# Side-chain replacements in a nanobody modelled against acylphosphatase

## The starting design and its pose

The starting design is a nanobody of 117 residues, positioned against helical and strand residues of an acylphosphatase from Planctomycetota. All structures and outcomes here are computed, not measured, with effects on binding inferred from the evaluation of predicted complexes.

Target sequence: MEPSKTRQHIHFAGRVQGVGFRATAASLARRHGVTGFVRNLPDGRVEAVVEGGADQVAAFLDELQRVFDRHISDTQRSRHPATGEFRTFDIRY

Starting nanobody: QVQLVESGGGLVQAGGSLRLSCAASGITLSNYDRAWYRQDPGKQRALVARIRSSGRIKYDDSVKGRFTISRDNAKNTVHLQMNSLKPEDTAVYYCNADNFARFENYWGQGTQVTVSS

Here is the predicted structure of the unmutated complex.
Amino acid sequence: MEPSKTRQHIHFAGRVQGVGFRATAASLARRHGVTGFVRNLPDGRVEAVVEGGADQVAAFLDELQRVFDRHISDTQRSRHPATGEFRTFDIRY
Amino acid sequence: QVQLVESGGGLVQAGGSLRLSCAASGITLSNYDRAWYRQDPGKQRALVARIRSSGRIKYDDSVKGRFTISRDNAKNTVHLQMNSLKPEDTAVYYCNADNFARFENYWGQGTQVTVSS
Repeated sequence: MEPSKTRQHIHFAGRVQGVGFRATAASLARRHGVTGFVRNLPDGRVEAVVEGGADQVAAFLDELQRVFDRHISDTQRSRHPATGEFRTFDIRY
Repeated sequence: QVQLVESGGGLVQAGGSLRLSCAASGITLSNYDRAWYRQDPGKQRALVARIRSSGRIKYDDSVKGRFTISRDNAKNTVHLQMNSLKPEDTAVYYCNADNFARFENYWGQGTQVTVSS
């Protein structure tokens, strides 16, 4: 992992469960070369943690937002230094 | 250096109208979500209206039908047309630009809106 990697922790709200969100996020993560996880929360939101180079993370999130623009009503996010703890991007339950 | 500057605030009688404008310099904001927030003393800023880079719009329920947000990407501006103003609309209004994917968020200095009875 490169020293300049970033970590974003995101909660997506709206019509985001049951619409293929997590599967699409995993596919996009592979294409953009980012790691982390995505999971459904009991309150109807989707939680994502994404690590990678800043440009790769931005490209991943841009594409995810475009695909689900009509589904996402709101997002909450925070940025942190990458921990390097993820080797892949996984769907968690 | 990115700078957002609000204008158009002031004192208006209930039932009146104001048009807030926000000019941006130092960056092109066409790919940013643009929004207006309000802040009451001692409270956190609350969303009033947002227009995404896609053009999708969201309003707080209290302003639906009375306020209209619009953007002009060529002029790098966002506007809030505020009609049928009520004393409850009195607040400092802030313009905002946000790029979620790049973790970039910018605020203006705020403009006071005061609605008298």

Numbering runs sequentially along each chain and follows no antibody scheme. The nanobody's CDR2 makes mostly polar contacts, with R50, R52, S54 and R56 meeting the target between D69 and S73. In CDR3, F100, A101 and F103 supply packing, while D98 and R102 pair with the target's R77 and D55, respectively.

Replacements are always in the nanobody. Each candidate is made from, and compared with, the best design so far, called the baseline.

## S54G

S54 in CDR2 forms a hydrogen bond with D69, on a target helix. Its replacement by glycine is strongly disfavored by the calculation, and no reliable pose emerges. Glycine removes the hydroxyl and loosens the backbone, either of which could unsettle the loop.

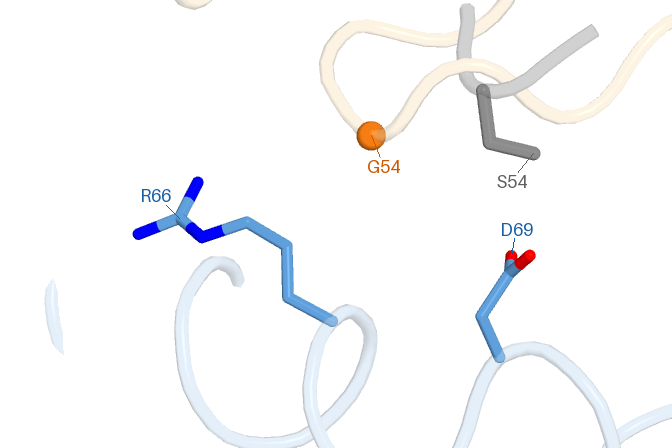
S54G beside target R66 and D69, with the old side chain in gray, the new one in orange and target residues in blue. The close-ups each come from a single predicted structure, whose polar contacts are dashed; the description keeps to bonds found in a majority of the models.

## F100I

F100 in CDR3 lies against the target's I10, F12, L61, Q65, T75 and R77. The calculation disfavors isoleucine here, and the starting design remains the baseline. The candidate's placement is uncertain. With its present neighbors, the loop may depend on the ring's reach across this partly hydrophobic patch.

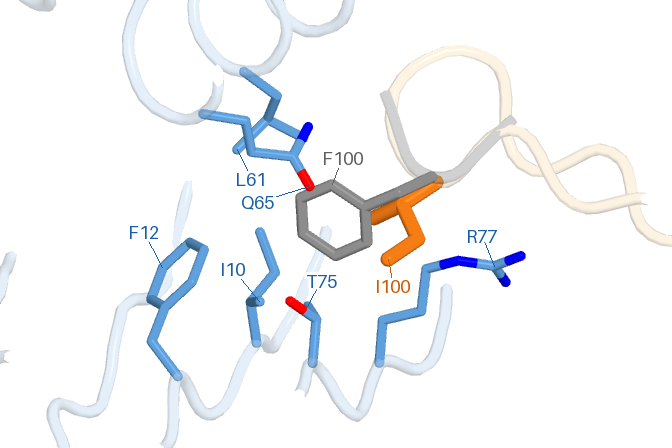
F100I among target I10, F12, L61, Q65, T75 and R77.

## F100T

The same phenylalanine, spanning the target's helix at L61 and Q65 and its strand at T75 and R77, becomes threonine. This candidate is strongly disfavored and cannot be placed with confidence. Threonine is smaller and more polar than isoleucine, so it probably offers the patch too little nonpolar surface.

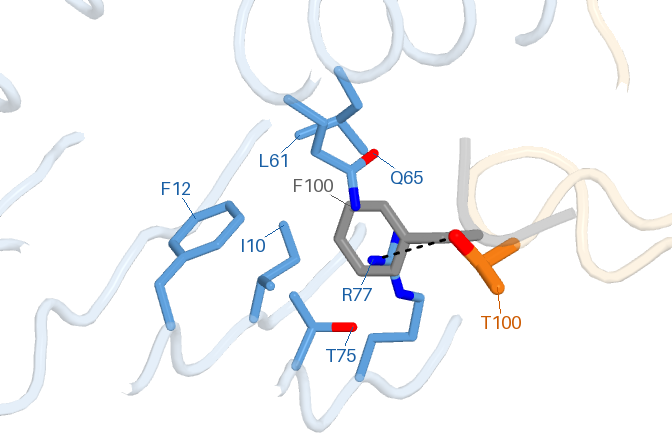
F100T with target I10, F12, L61, Q65, T75 and R77.

## R52Y

R52 in CDR2 forms a salt bridge with the target's D69 and hydrogen bonds to the backbone of D69, I72 and S73. Tyrosine is disfavored, leaving the pose unresolved. A carboxylate flanked by backbone carbonyls suits a flexible, positively charged donor, a role that a neutral ring is unlikely to fill.

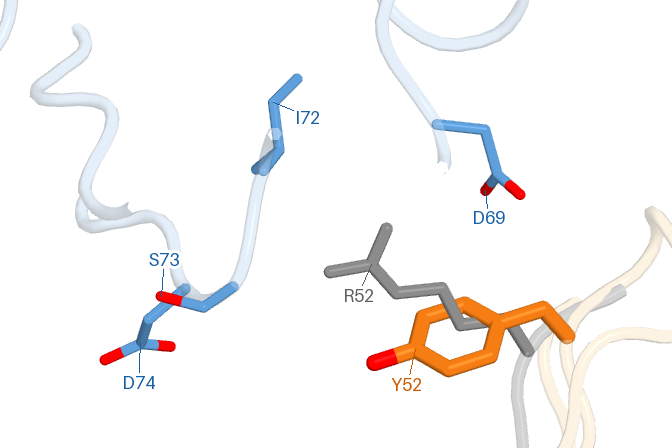
R52Y near target D69, I72, S73 and D74.

## N99D

N99 in CDR3 only grazes the target's R77. Aspartate is favored by the calculation, and this candidate becomes the baseline. D99 sits near the target's D62, an apparently awkward meeting of like charges, but nanobody R102 gains a salt bridge with D62. The benefit may be indirect, with aspartate helping to arrange the loop and its arginine.

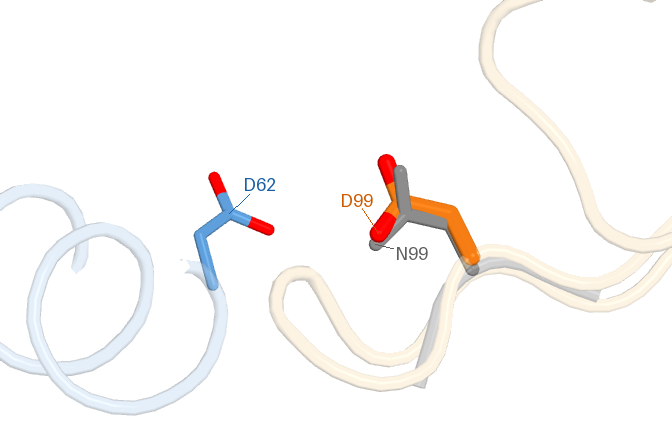
N99D and target D62.

## D99L/F103I

Leucine replaces D99, near the target's D62, and isoleucine replaces F103, which rests on the target strand at R77, S78 and R79. The calculation strongly disfavors the pair and finds no dependable pose. Losing either the acidic group or the flat packing surface could be responsible; this candidate cannot separate the two.

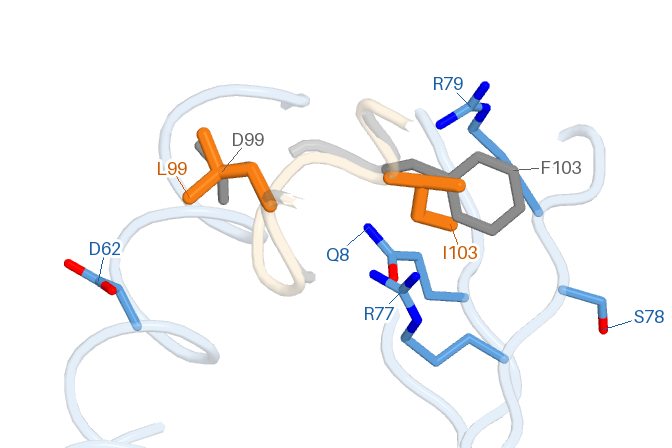
D99L/F103I with target Q8, D62, R77, S78 and R79.

## D98H

D98 in CDR3 forms a salt bridge with the target's R77. Histidine at this position is strongly disfavored, and the modelled complex is unreliable. A bulkier, largely neutral ring cannot supply the countercharge to arginine, which probably explains the loss.

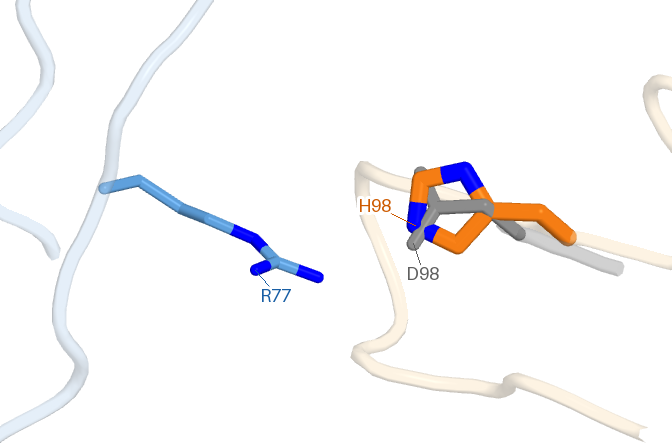
D98H opposite target R77.

## T28D/D99R

T28 in CDR1, which has no persistent target contact, becomes aspartate, while D99, near the target's D62, becomes arginine. Together they are strongly disfavored. D28 also lacks a steady contact. R99 does form a salt bridge with D62, but nanobody R102 loses that partner and returns to the target's D55. Competition between the arginines is plausible, although a cost from T28D cannot be excluded.

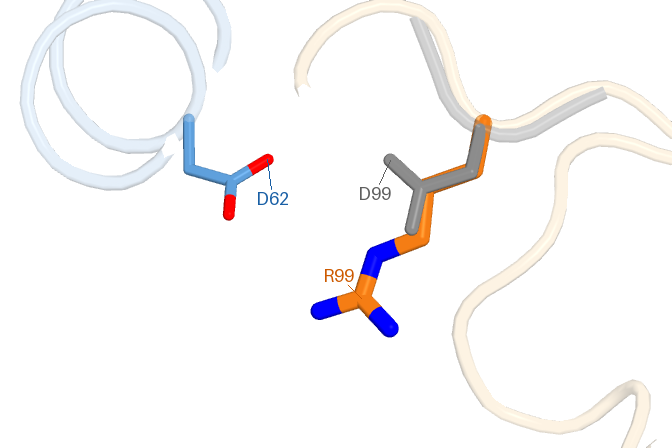
D99R and target D62.

## R52K/E104Q

Lysine replaces R52, which in the baseline pairs with the target's D69 and bonds to the backbone of D69 and I72. Glutamine replaces E104, a CDR3 residue that scarcely reaches the target's R77. The calculation favors this combination, and both replacements are carried forward. K52 preserves the arginine's interactions, and Q104 remains marginal. The contacts therefore do not explain the gain, and neither replacement can be credited alone.

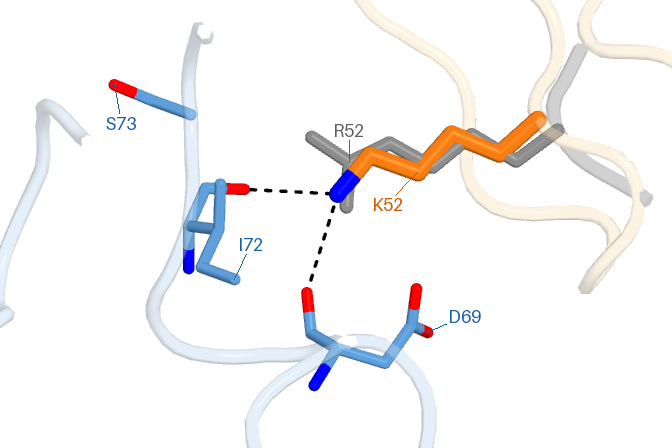
R52K beside target D69, I72 and S73.

## D98E

D98, the partner of the target's R77, is lengthened by a methylene group. The resulting candidate is disfavored. E98 keeps the salt bridge, but nanobody K52 loses its hydrogen bond to the backbone of the target's D69. The longer side chain may shift the nanobody enough to disturb CDR2, suggesting that reach matters as well as charge.

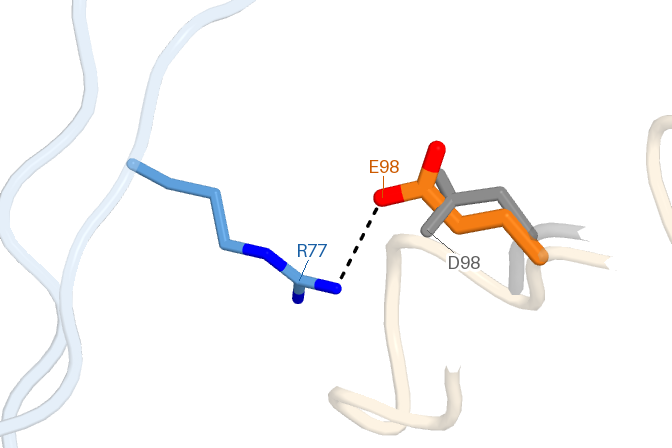
D98E opposite target R77.

## F100I

Isoleucine again replaces F100, now in a baseline carrying R52K/N99D/E104Q. Here the ring touches the target's I10, L61, Q65, T75 and R77, and the residue's backbone hydrogen-bonds to R77. This time the replacement is favored and joins the baseline.

I100 packs against Q65, T75 and R77, without the other contacts, so the interactions at this position do not account for the improvement. The intervening replacements may support the pose well enough to accommodate a smaller hydrophobic residue. A replacement's outcome evidently depends on the sequence around it.

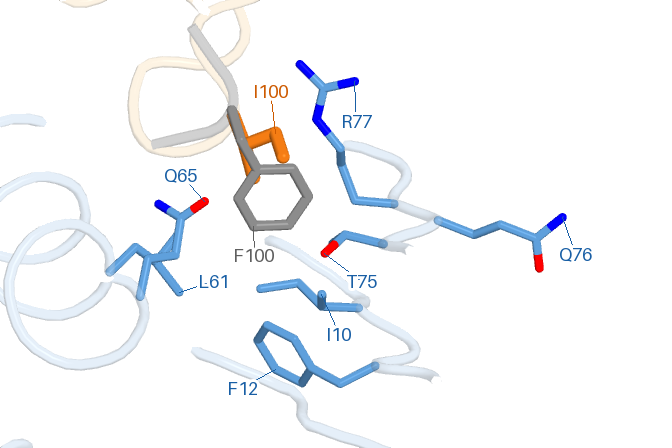
F100I among target I10, F12, L61, Q65, T75, Q76 and R77.

## D99V

D99, still near the like charge of the target's D62, is exchanged for valine. The calculation strongly disfavors the change and yields no trustworthy pose. Any relief of repulsion appears to be outweighed. Consistent with the leucine and arginine candidates, this suggests that a short acidic residue helps organize CDR3.

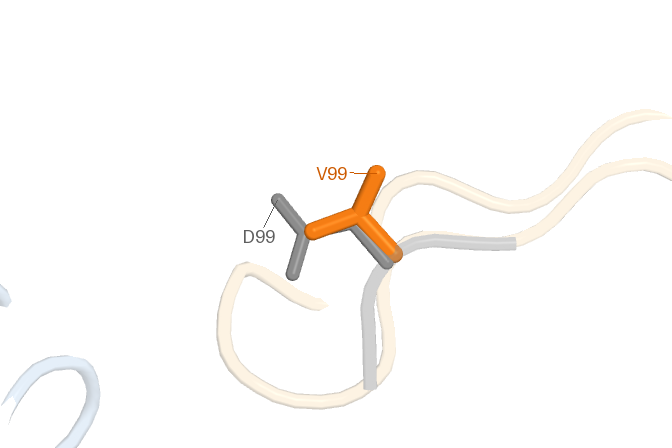
D99V, with no target residue close enough to be drawn.

## A101V

A101 in CDR3 nestles against the target's helical A58 and L61, and its backbone hydrogen-bonds to the target's Q8. Valine is strongly disfavored, with no convincing placement of the nanobody. The space probably fits a methyl group, and a branched side chain could push the loop away from both helix and strand.

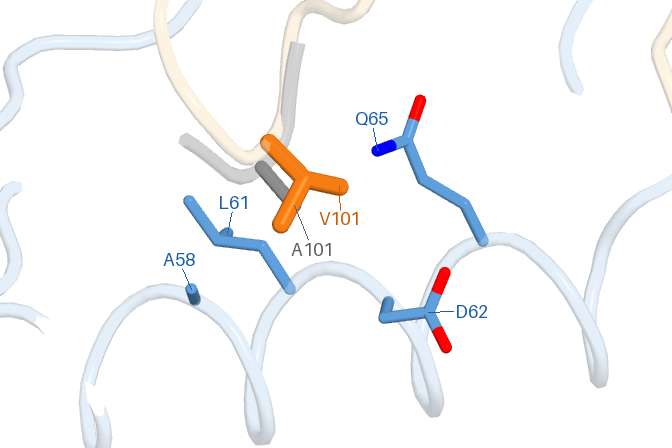
A101V against target A58, L61, D62 and Q65.

## S54Y

Tyrosine replaces S54, the hydrogen-bond partner of the target's D69. This change is strongly disfavored by the calculation. Y54 packs against D69, and nanobody R56 gains a hydrogen bond to that residue's backbone. However, K52 loses both its salt bridge and its backbone hydrogen bond with D69, and R50 loses a salt bridge with the target's D74. The ring seems to displace the polar network. Together with the glycine result, this points to a small hydrogen-bonding residue.

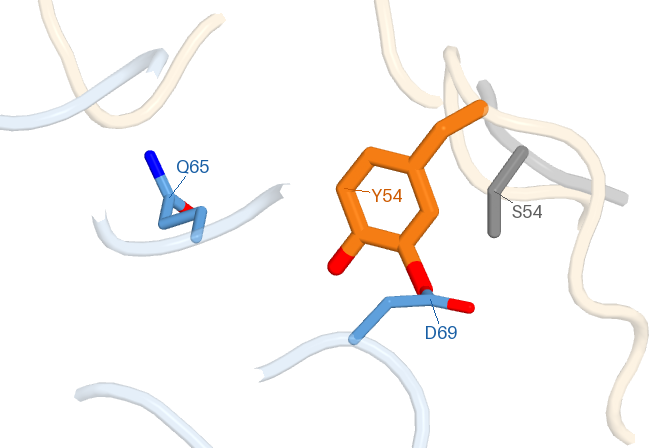
S54Y near target Q65 and D69.

## F103R

F103 covers the target's strand residues Q8, R77, S78 and R79. With arginine in its place, the candidate is strongly disfavored and its pose is indeterminate. The replacement removes an aromatic face and brings positive charge toward the target's arginines, both likely liabilities.

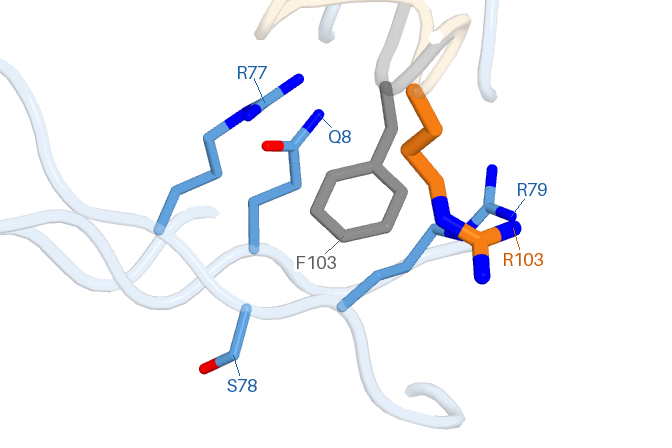
F103R laid onto the earlier design's pose, with target Q8, R77, S78 and R79.

## R102A

R102 in CDR3 packs against the target's A58 and forms a salt bridge with its D62. The calculation strongly disfavors shortening it to alanine, and no reliable complex results. Alanine cannot reproduce the charge pairing, and its loss may also leave nanobody D99 and target D62 without a compensating positive charge.

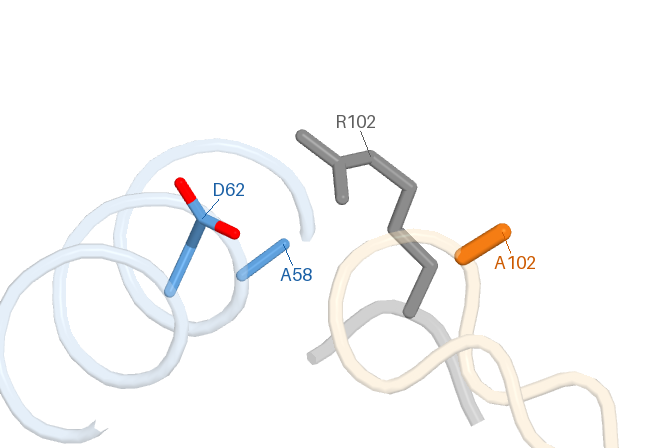
R102A beside target A58 and D62.

## The resulting design

The best design overall carries R52K/N99D/F100I/E104Q. It is strongly favored over the starting design, and its interface is predicted with confidence.

Final nanobody: QVQLVESGGGLVQAGGSLRLSCAASGITLSNYDRAWYRQDPGKQRALVARIKSSGRIKYDDSVKGRFTISRDNAKNTVHLQMNSLKPEDTAVYYCNADDIARFQNYWGQGTQVTVSS

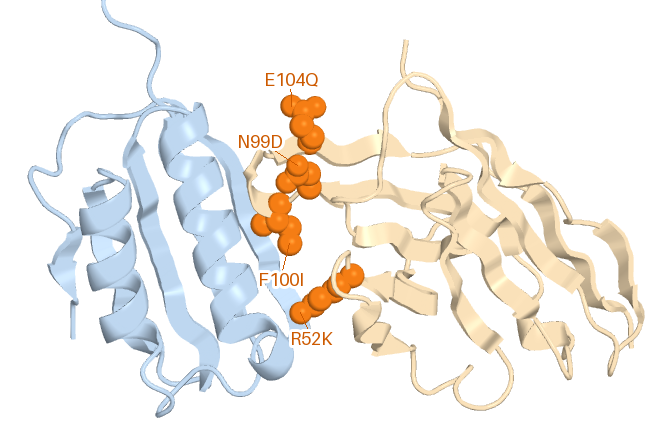
The whole final complex, with the target in pale blue, the nanobody in pale orange and side chains that differ from the start as orange spheres.

## What the predictions favor against this target

Around the target's D69, the predictions favor a compact polar network in CDR2: a flexible positive residue at nanobody position 52 and a small hydrogen-bonding serine at 54. R56 also pairs with D69, and R50 with the target's D74, although neither was varied. Tyrosine at 52 or 54 and glycine at 54 are disfavored.

In CDR3, the predictions favor aspartate at 98 for the target's R77, ahead of even glutamate, and arginine at 102 for its D62. Aspartate is preferred at 99 despite the nearby like charge, so exchanging it for a hydrophobic or positive residue is best avoided. For packing, position 100 suits a sizeable hydrophobic side chain against the target's Q65, T75 and R77, with isoleucine preferred only in the later background. Position 101 suits a small alanine against A58 and L61, and position 103 an aromatic ring over R77 to R79. Added bulk at 101 and positive charge at 103 both carry large predicted costs.